The site on this target, a DUF1499 domain-containing protein from Sphingobacterium, posed a mixed chemical problem. A binder had to cover greasy helical side chains at one end and reach loops and strands bearing aromatic rings and acidic groups at the other. All structures and outcomes described here were computed, and none was checked by experiment.

Target sequence: MIKNHKPFRKAITITLSVIAILSLYELGRRNIGGFAGSYPFAETWTIHHPLEDVKLRLAKLHRISPNLFRDTASLQFTNAYSSDPSSQDRIDFYYADRDEYVQVIITSSWECDTCAEVALVSFTSRKNSTIRLMNRDFNWFANRREIQTFEDRILRHISED

Starting binder, a 79-residue minibinder: DELEREILKALSELVKARIEAYLAYKEYVKEYKESGGKFEDPDFYKAYKDMRKKSKRAKKLSEKLVELLIRYLIEKLAA

Predicted complex (target, then binder):
């Protein structure tokens, strides 16, 4: 039996409102994406190093750990065509434990003249060629784990001073 | 309640940031059409930077609000 209706009903109303807001956030995150750029769902980071320095750091990572890359024999950047106003270089990584290619775009950052931007775009399963977009094709918990996985495996090697 | 106050503040900041990001996006689209998408046009480049800045801020505030809301649910369900 409910002993105090007003505080109990207020608590239920607030809790339901929070659940509704979280549900709307999840629907929006997975359906609307960002407002600009060629890859509206990509997760982006600003690296406080110039683009050319980031490429050198990637070349070092490739030499030390070539199995992190789709092309283990050579490091190649391909130009990505896009309506994005900055020059973009595409690079694919490889997650051997998942047998997946990881599509990433690297460009000069709009935030500062000596900054680069890294955009995690998608994952391609080698087994069945299924493509999953970052932020769109993962639930909230899985999406956070994929972000942290990329940060741990790739970003920490190129973002350090 | 301190958590409830933090949530209301974060929500207010987010609503303002989303409105600003939307207005910046509209200005970006206008300048894109007028410039042909050429970054040599200083008005277009300014609109692009503003739109990207406002969108990034709005995204960060959204993530902060979601974390606060999840914490709120955990605390209320544990009670």
């Amino acid at each position: 039996m409910i002993k105090n209706h007003k505080p109990f009903r207020k608590a239920i109303t607030i809790t339901l409102s929070v659940i509704a807001i979280l549900s709307l956030y999840e629907l929006g995150r997975r359906n609307i994406g960002g407002f600009a750029g060629s890859y509206p769902f990509a997760e982006t980071w600003t690296i406080h190093h110039p683009l050319e320095d980031v490429k050198l750091r990637l070349a070092k990572l490739h030499r030390i750990s070539p199995n992190l890359f789709r092309d283990t024999a050579s490091l190649q950047f391909t130009n990505a065509y896009s309506s994005d106003p900055s020059s973009q270089d595409r690079i694919d990584f490889y997650y051997a434990d998942r047998d997946e290619y990881v599509q990433v775009i690297i460009t000069s950052s709009w935030e500062c003249d000596t900054c680069a931007e890294v955009a995690l775009v998608s994952f391609t399963s080698r087994k069945n060629s299924t493509i999953r977009l970052m932020n769109r094709d993962f639930n909230w918990f899985a999406n956070r784990r994929e972000i942290q996985t990329f940060e741990d495996r790739i970003l920490r090697h190129i973002s350090e001073d | 309640d301190e958590l409830e106050r933090e949530i209301l503040k974060a929500l207010s900041e987010l609503v303002k940031a989303r409105i600003e990001a939307y207005l910046a996006y509209k200005e970006y689209v206008k300048e894109y059409k007028e410039s042909g998408g050429k970054f040599e046009d200083p008005d277009f480049y300014k609109a692009y930077k503003d739109m990207r800045k406002k969108s990034k801020r709005a995204k960060k505030l959204s993530e902060k609000l979601v974390e606060l809301l999840i914490r709120y649910l955990i605390e209320k369900l544990a009670a």

The binder's second helix made most of the initial contacts. Its V66, L69, I70, Y72 and L73 covered a hydrophobic patch that included target V18, L22 and W140, while its R52 and K56 paired with target E117 and E111. Each variant was built on, and compared with, the best design so far, called the template.

The first variant, S62N, was strongly disfavored by the calculation. Binder S62, in the second helix, had only grazed target Y25, and with asparagine there the complex could not be modelled reliably. The larger amide may have lacked room beside the ring.

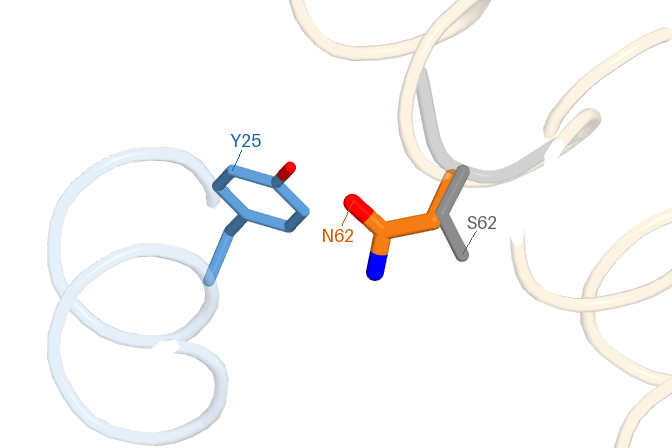
S62N laid onto the earlier design's pose near target Y25, with the old side chain in gray, the new one in orange and target residues in blue. The close-ups each come from a single predicted structure, whose polar contacts are dashed; a bond that most other predictions lack is treated as absent in the text.

F39V/R52Q ranked far lower than the template. The binder's loop residue F39 had rested on target P85, and R52 had lain against target W110 while forming a salt bridge with E117. The changes removed a ring and a positive charge, and no dependable binding geometry emerged. Their effects could not be separated.

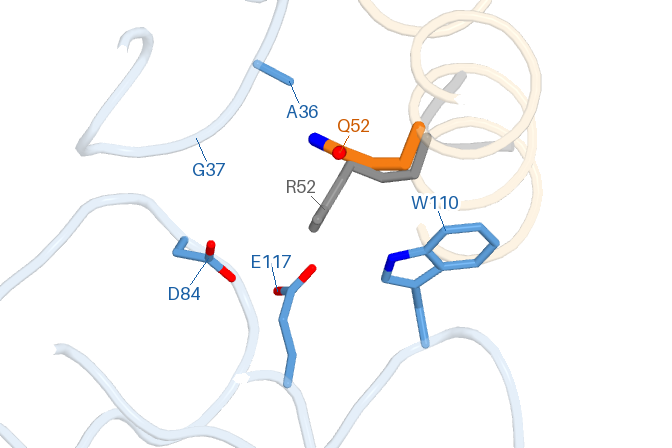
R52Q laid onto the earlier design's pose, with target A36, G37, D84, W110 and E117.

E63V was predicted to be very harmful. Binder E63 had sat near target E43, a like charge, so removing it might have seemed a relief, yet the variant's placement was uncertain. The old contact did not explain this, although β-branched valine is a poorer helix former than glutamate.

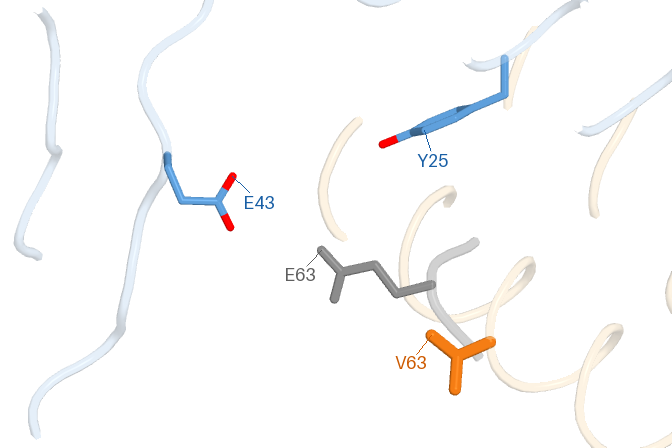
E63V with target Y25 and E43.

R52M was inferior by the score. Methionine offered a long, flexible chain that could in principle lie on target W110, but no charge for E117. The model did not settle on a trustworthy arrangement.

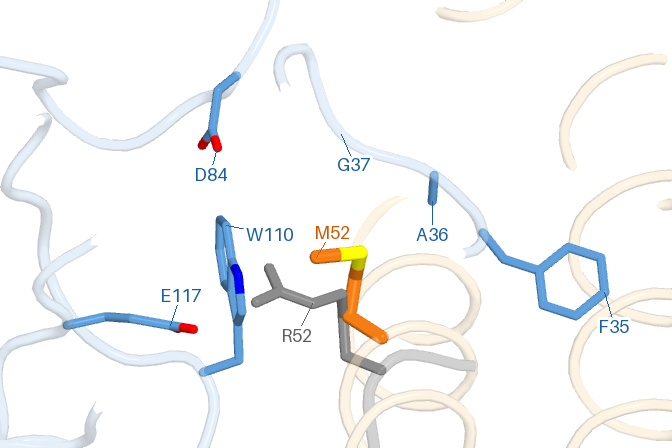
R52M with target F35, A36, G37, D84, W110 and E117.

R52K ranked lower and likewise left the docking in doubt. Since lysine retained the positive charge, charge alone seemed insufficient. Arginine's flat guanidinium group can both stack on an indole and hydrogen-bond to a carboxylate, which may be why it suited target W110 and E117.

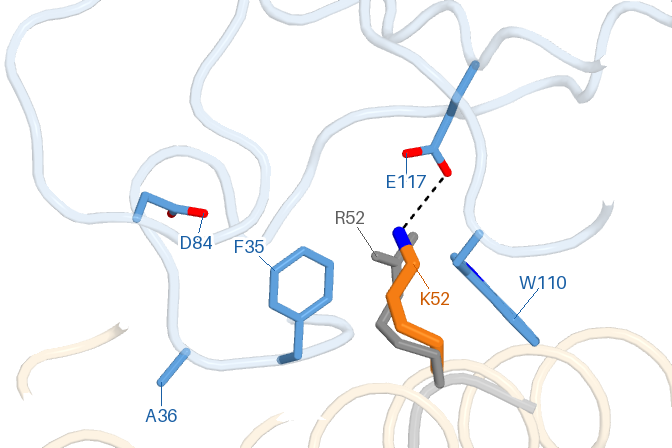
R52K with target F35, A36, D84, W110 and E117.

S55D was favored by the calculation and became the template. In the second helix, serine had brushed target F35, and aspartate made similarly light contact with G34 and F35. More happened around it, as binder Y28, Y48 and M51 all came against F35. Meanwhile M51 left target A36, K56 lost its hydrogen bond to target T46, and K59 its salt bridge with target E43. The benefit may have come from a resettling around the F35 loop.

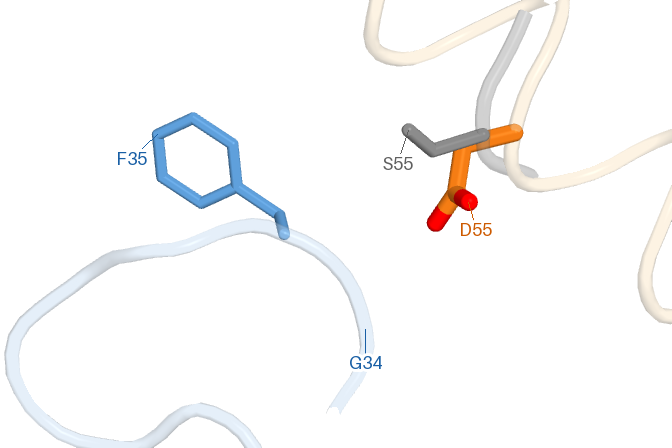
S55D with target G34 and F35.

L69M was superior by the score and was carried forward. Methionine touched the same target residues as leucine, V18, I21 and L22, and its unbranched chain may have fitted that helical surface more easily. Elsewhere, binder Y28 left target F35, and binder E63 lost the hydrogen bond to target Y25 and salt bridge with R144 that it had acquired. The contacts alone did not account for the gain.

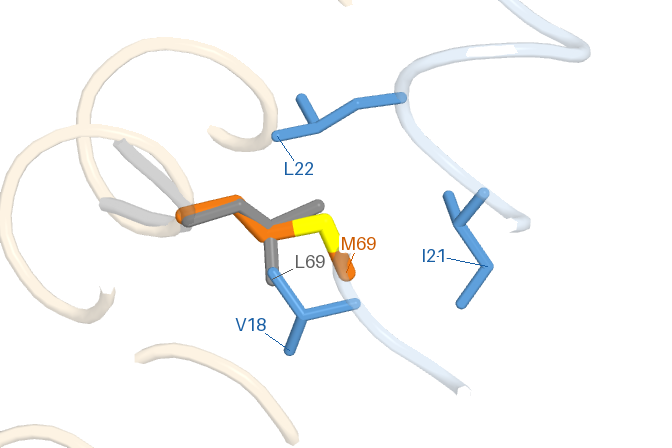
L69M with target V18, I21 and L22.

E67V left the ranking essentially unchanged and was not kept. Binder E67 had leaned on target W140 and paired with R144, and valine preserved only the ring contact. Binder E63 took up contacts with both residues, perhaps compensating. Target F35 gained binder Y25 as a partner and lost R52.

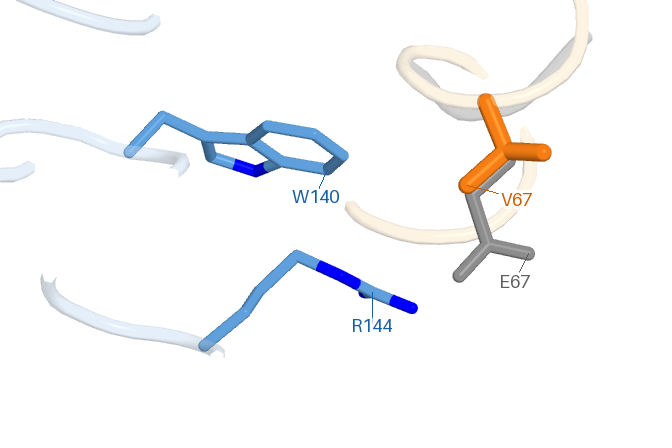
E67V with target W140 and R144.

The calculation disfavored Y48L/M69L. Binder position 48 traded a light touch on target W110 for one on A36, while the restored leucine at 69 reached target V18 and L22 but missed I21. New contacts between binder E63 and target Y25 were evidently not enough. Thinner hydrophobic coverage was a plausible cause, but neither change could be blamed individually.

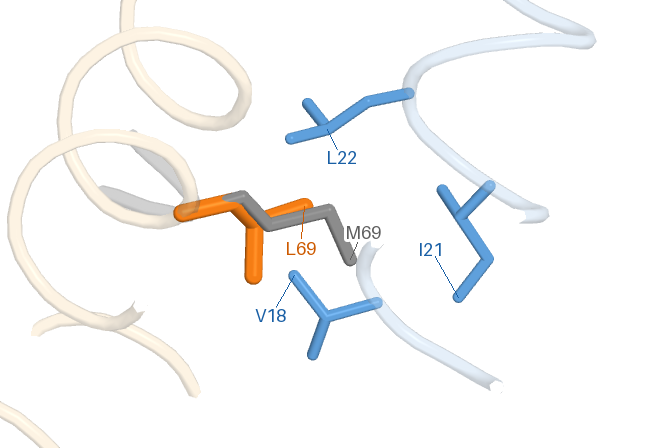
M69L with target V18, I21 and L22.

S62G was predicted to be helpful and entered the template. Serine had by then been pressed against target Y25, whereas glycine scarcely met it. Neighboring binder E63 gained hydrogen bonds to target Y25 and W140, and the binder's own Y25 met target F35, although I70 lost target L22. Glycine usually costs helix stability, but together with the asparagine result this suggested that leaving space for the target's tyrosine mattered more.

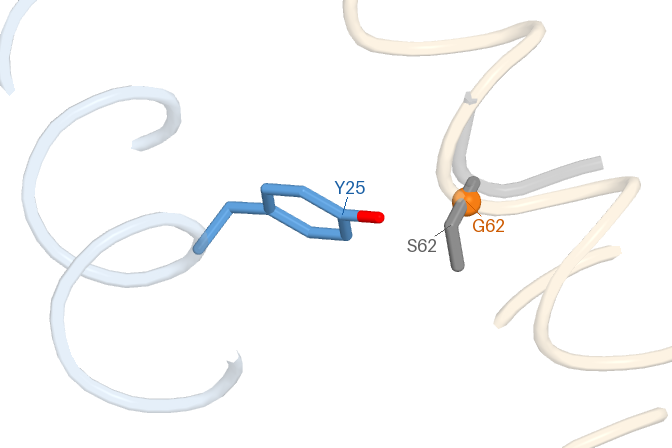
S62G with target Y25.

Y45W/E63D ranked about level with the template, which was retained. Binder position 45 moved from target P85 to W110. The shorter aspartate at 63 kept the contact with target W140 and the salt bridge with R144, but lost the hydrogen bonds to target Y25 and W140, and binder E67 lost its own pairing with R144. Those bonds appeared dispensable here, unless the tryptophan offset their loss.

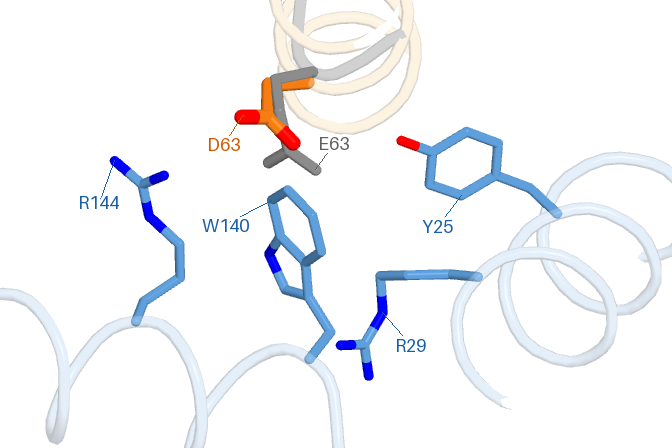
E63D with target Y25, R29, W140 and R144.

Y45W alone was predicted to be harmless but brought no gain, and was set aside. The larger ring again exchanged target P85 for W110, apparently an even trade. This implied that aspartate at 63 had also been roughly neutral.

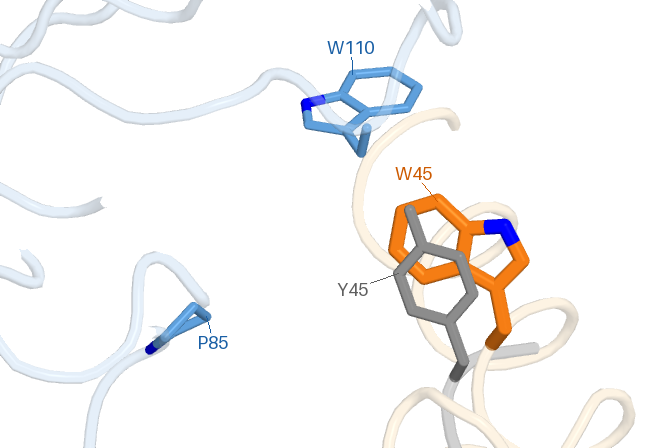
Y45W with target P85 and W110.

L14F/K53R ranked higher and became the template. Leucine 14, in the binder's first helix, had made no consistent contact with the target, whereas phenylalanine reached target Y25. Arginine at 53 lay against target W110, as lysine had. Either the new aromatic contact or a broader cationic surface on the indole could have helped, and neither was tested alone.

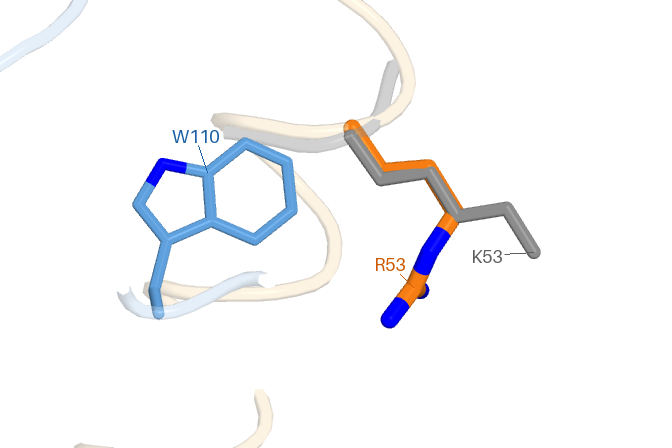
K53R with target W110.

E4D made no real difference by the score and was not adopted. Near the start of the binder's first helix, both acids only skimmed target I14, so shortening the side chain had little to disturb.

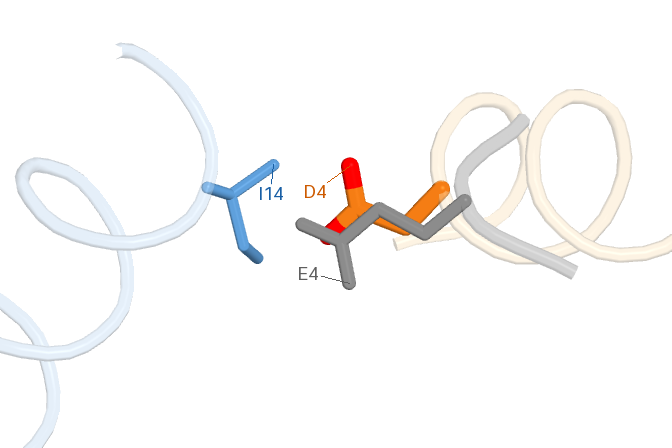
E4D with target I14.

The calculation was indifferent to I70L, and isoleucine stayed. Leucine kept target W140 and F141 but no longer reached L22. Binder V66 and M69 already covered that residue in the template, which may have made the loss tolerable.

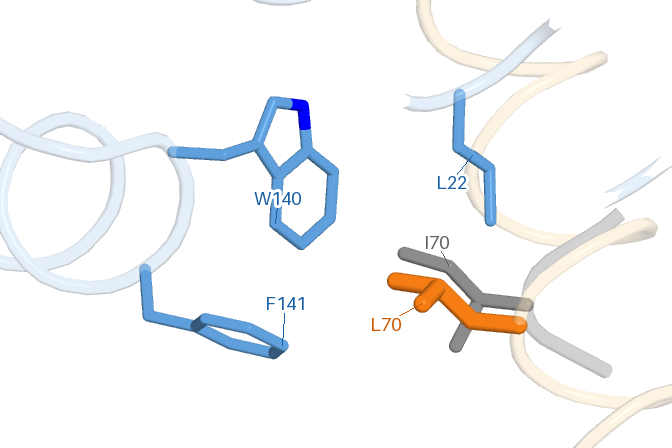
I70L with target L22, W140 and F141.

E67V/M69L was predicted to be neutral and was not carried forward. Valine again held target W140 without the R144 salt bridge, and this time leucine touched target V18, I21 and L22, just as methionine did. Methionine's earlier advantage therefore seemed to depend on the surrounding design.

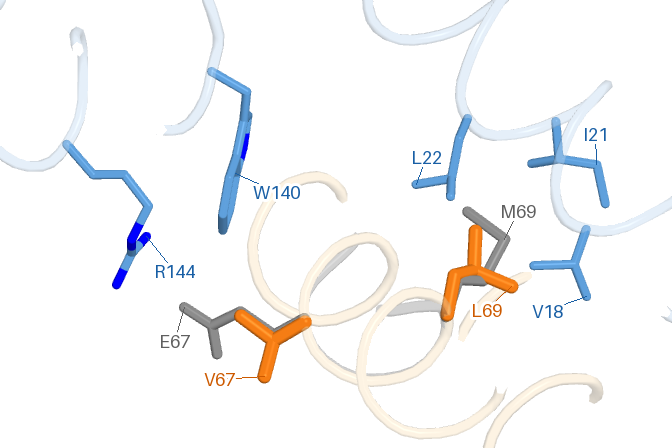
M69L and E67V with target V18, I21, L22, W140 and R144.

D55P was predicted to be harmful. Aspartate had come to rest on target F35, whereas proline sat against G34. Binder Y25 lost F35, K56 lost its salt bridge with target E111, and E63 its hydrogen bond to target Y25. There were gains too, with binder R52 meeting F35, Y45 bonding to the backbone of target W110 and K56 to target T44. Proline lacks the amide hydrogen that a helix needs, so it may have distorted the main binding helix.

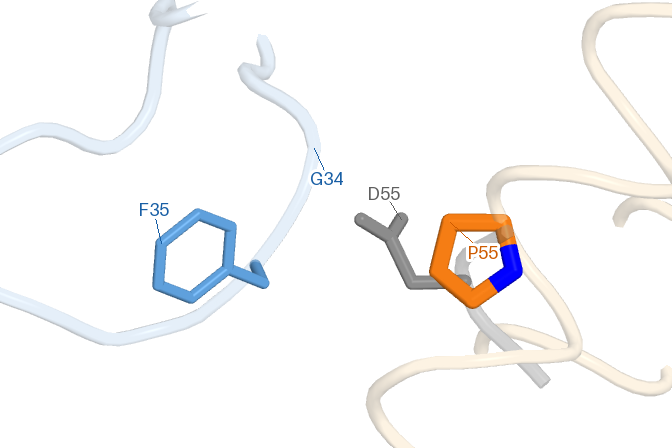
D55P with target G34 and F35.

A21L/Y25M, both in the binder's first helix, was far inferior by the score. Alanine had lightly touched target F35, but leucine found no lasting partner, while methionine kept the F35 contact of the tyrosine it replaced. Farther away, binder E63 lost its hydrogen bonds to target Y25 and W140 and came near the like charge of E43, and binder E67 left W140. Such distant effects suggested that the binder had shifted.

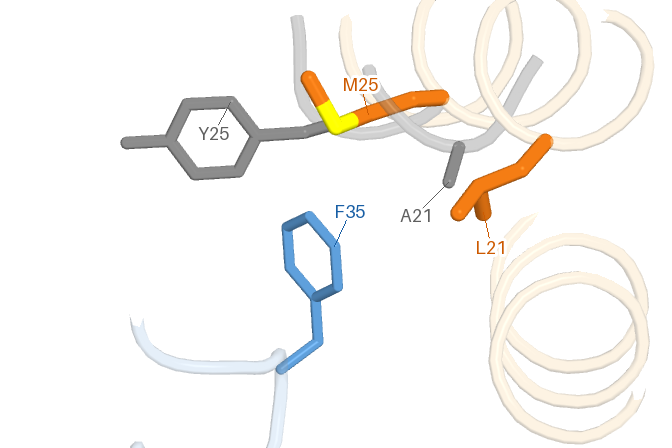
Y25M and A21L with target F35.

Y25M by itself ranked about the same as the template and was not kept. Methionine covered target F35 and A36, and binder R52 replaced D55 against F35. A ring was thus apparently unnecessary at binder position 25, and the preceding penalty pointed to A21L, alone or in combination, perhaps because leucine was too bulky there.

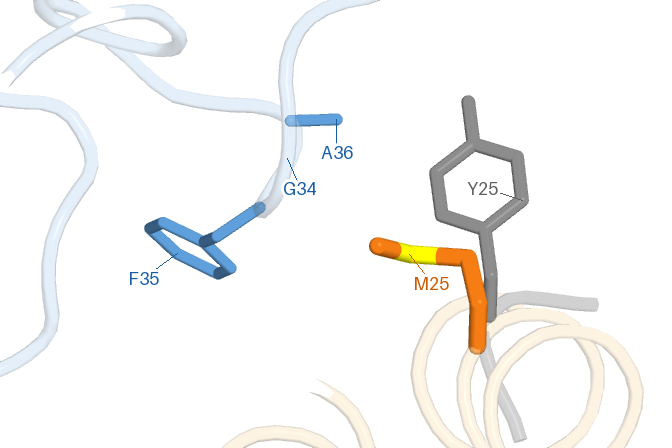
Y25M with target G34, F35 and A36.

The best design overall carried L14F/K53R/S55D/S62G/L69M. It ranked far higher than the start, and its interface was predicted with confidence.

Final binder: DELEREILKALSEFVKARIEAYLAYKEYVKEYKESGGKFEDPDFYKAYKDMRRKDKRAKKLGEKLVELMIRYLIEKLAA

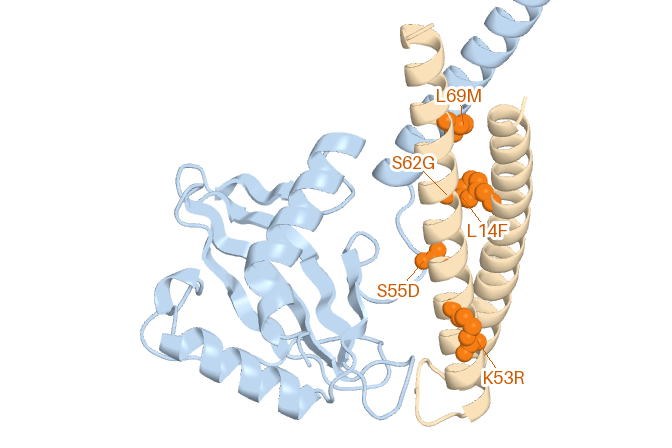
The final complex, with the target in pale blue, the binder in pale orange and the side chains that differ from the start as orange spheres.

The predictions favored a binder with hydrophobic side chains at 66, 69, 70, 72 and 73, covering the target helix from I14 to L22 along with W140 and F141. Leucine was tolerated at 70, and methionine's edge at 69 depended on context. Target Y25 was best accommodated by glycine at binder 62, with phenylalanine at 14 also touching it, and an acid at 63 suited target W140 and R144. The charge at 67 was optional.

At the other end, the predictions favored arginine at binder 52 for target W110 and E117. In the best design, Y48, K49 and R53 also lay against W110, and K56 paired with target E111. Target F35 was met by binder M51, by aspartate at 55, and by tyrosine at 25, where methionine served equally well. The changes to avoid, by these calculations, were replacing R52 even with lysine, asparagine at 62, valine at 63, proline at 55 and probably leucine at 21.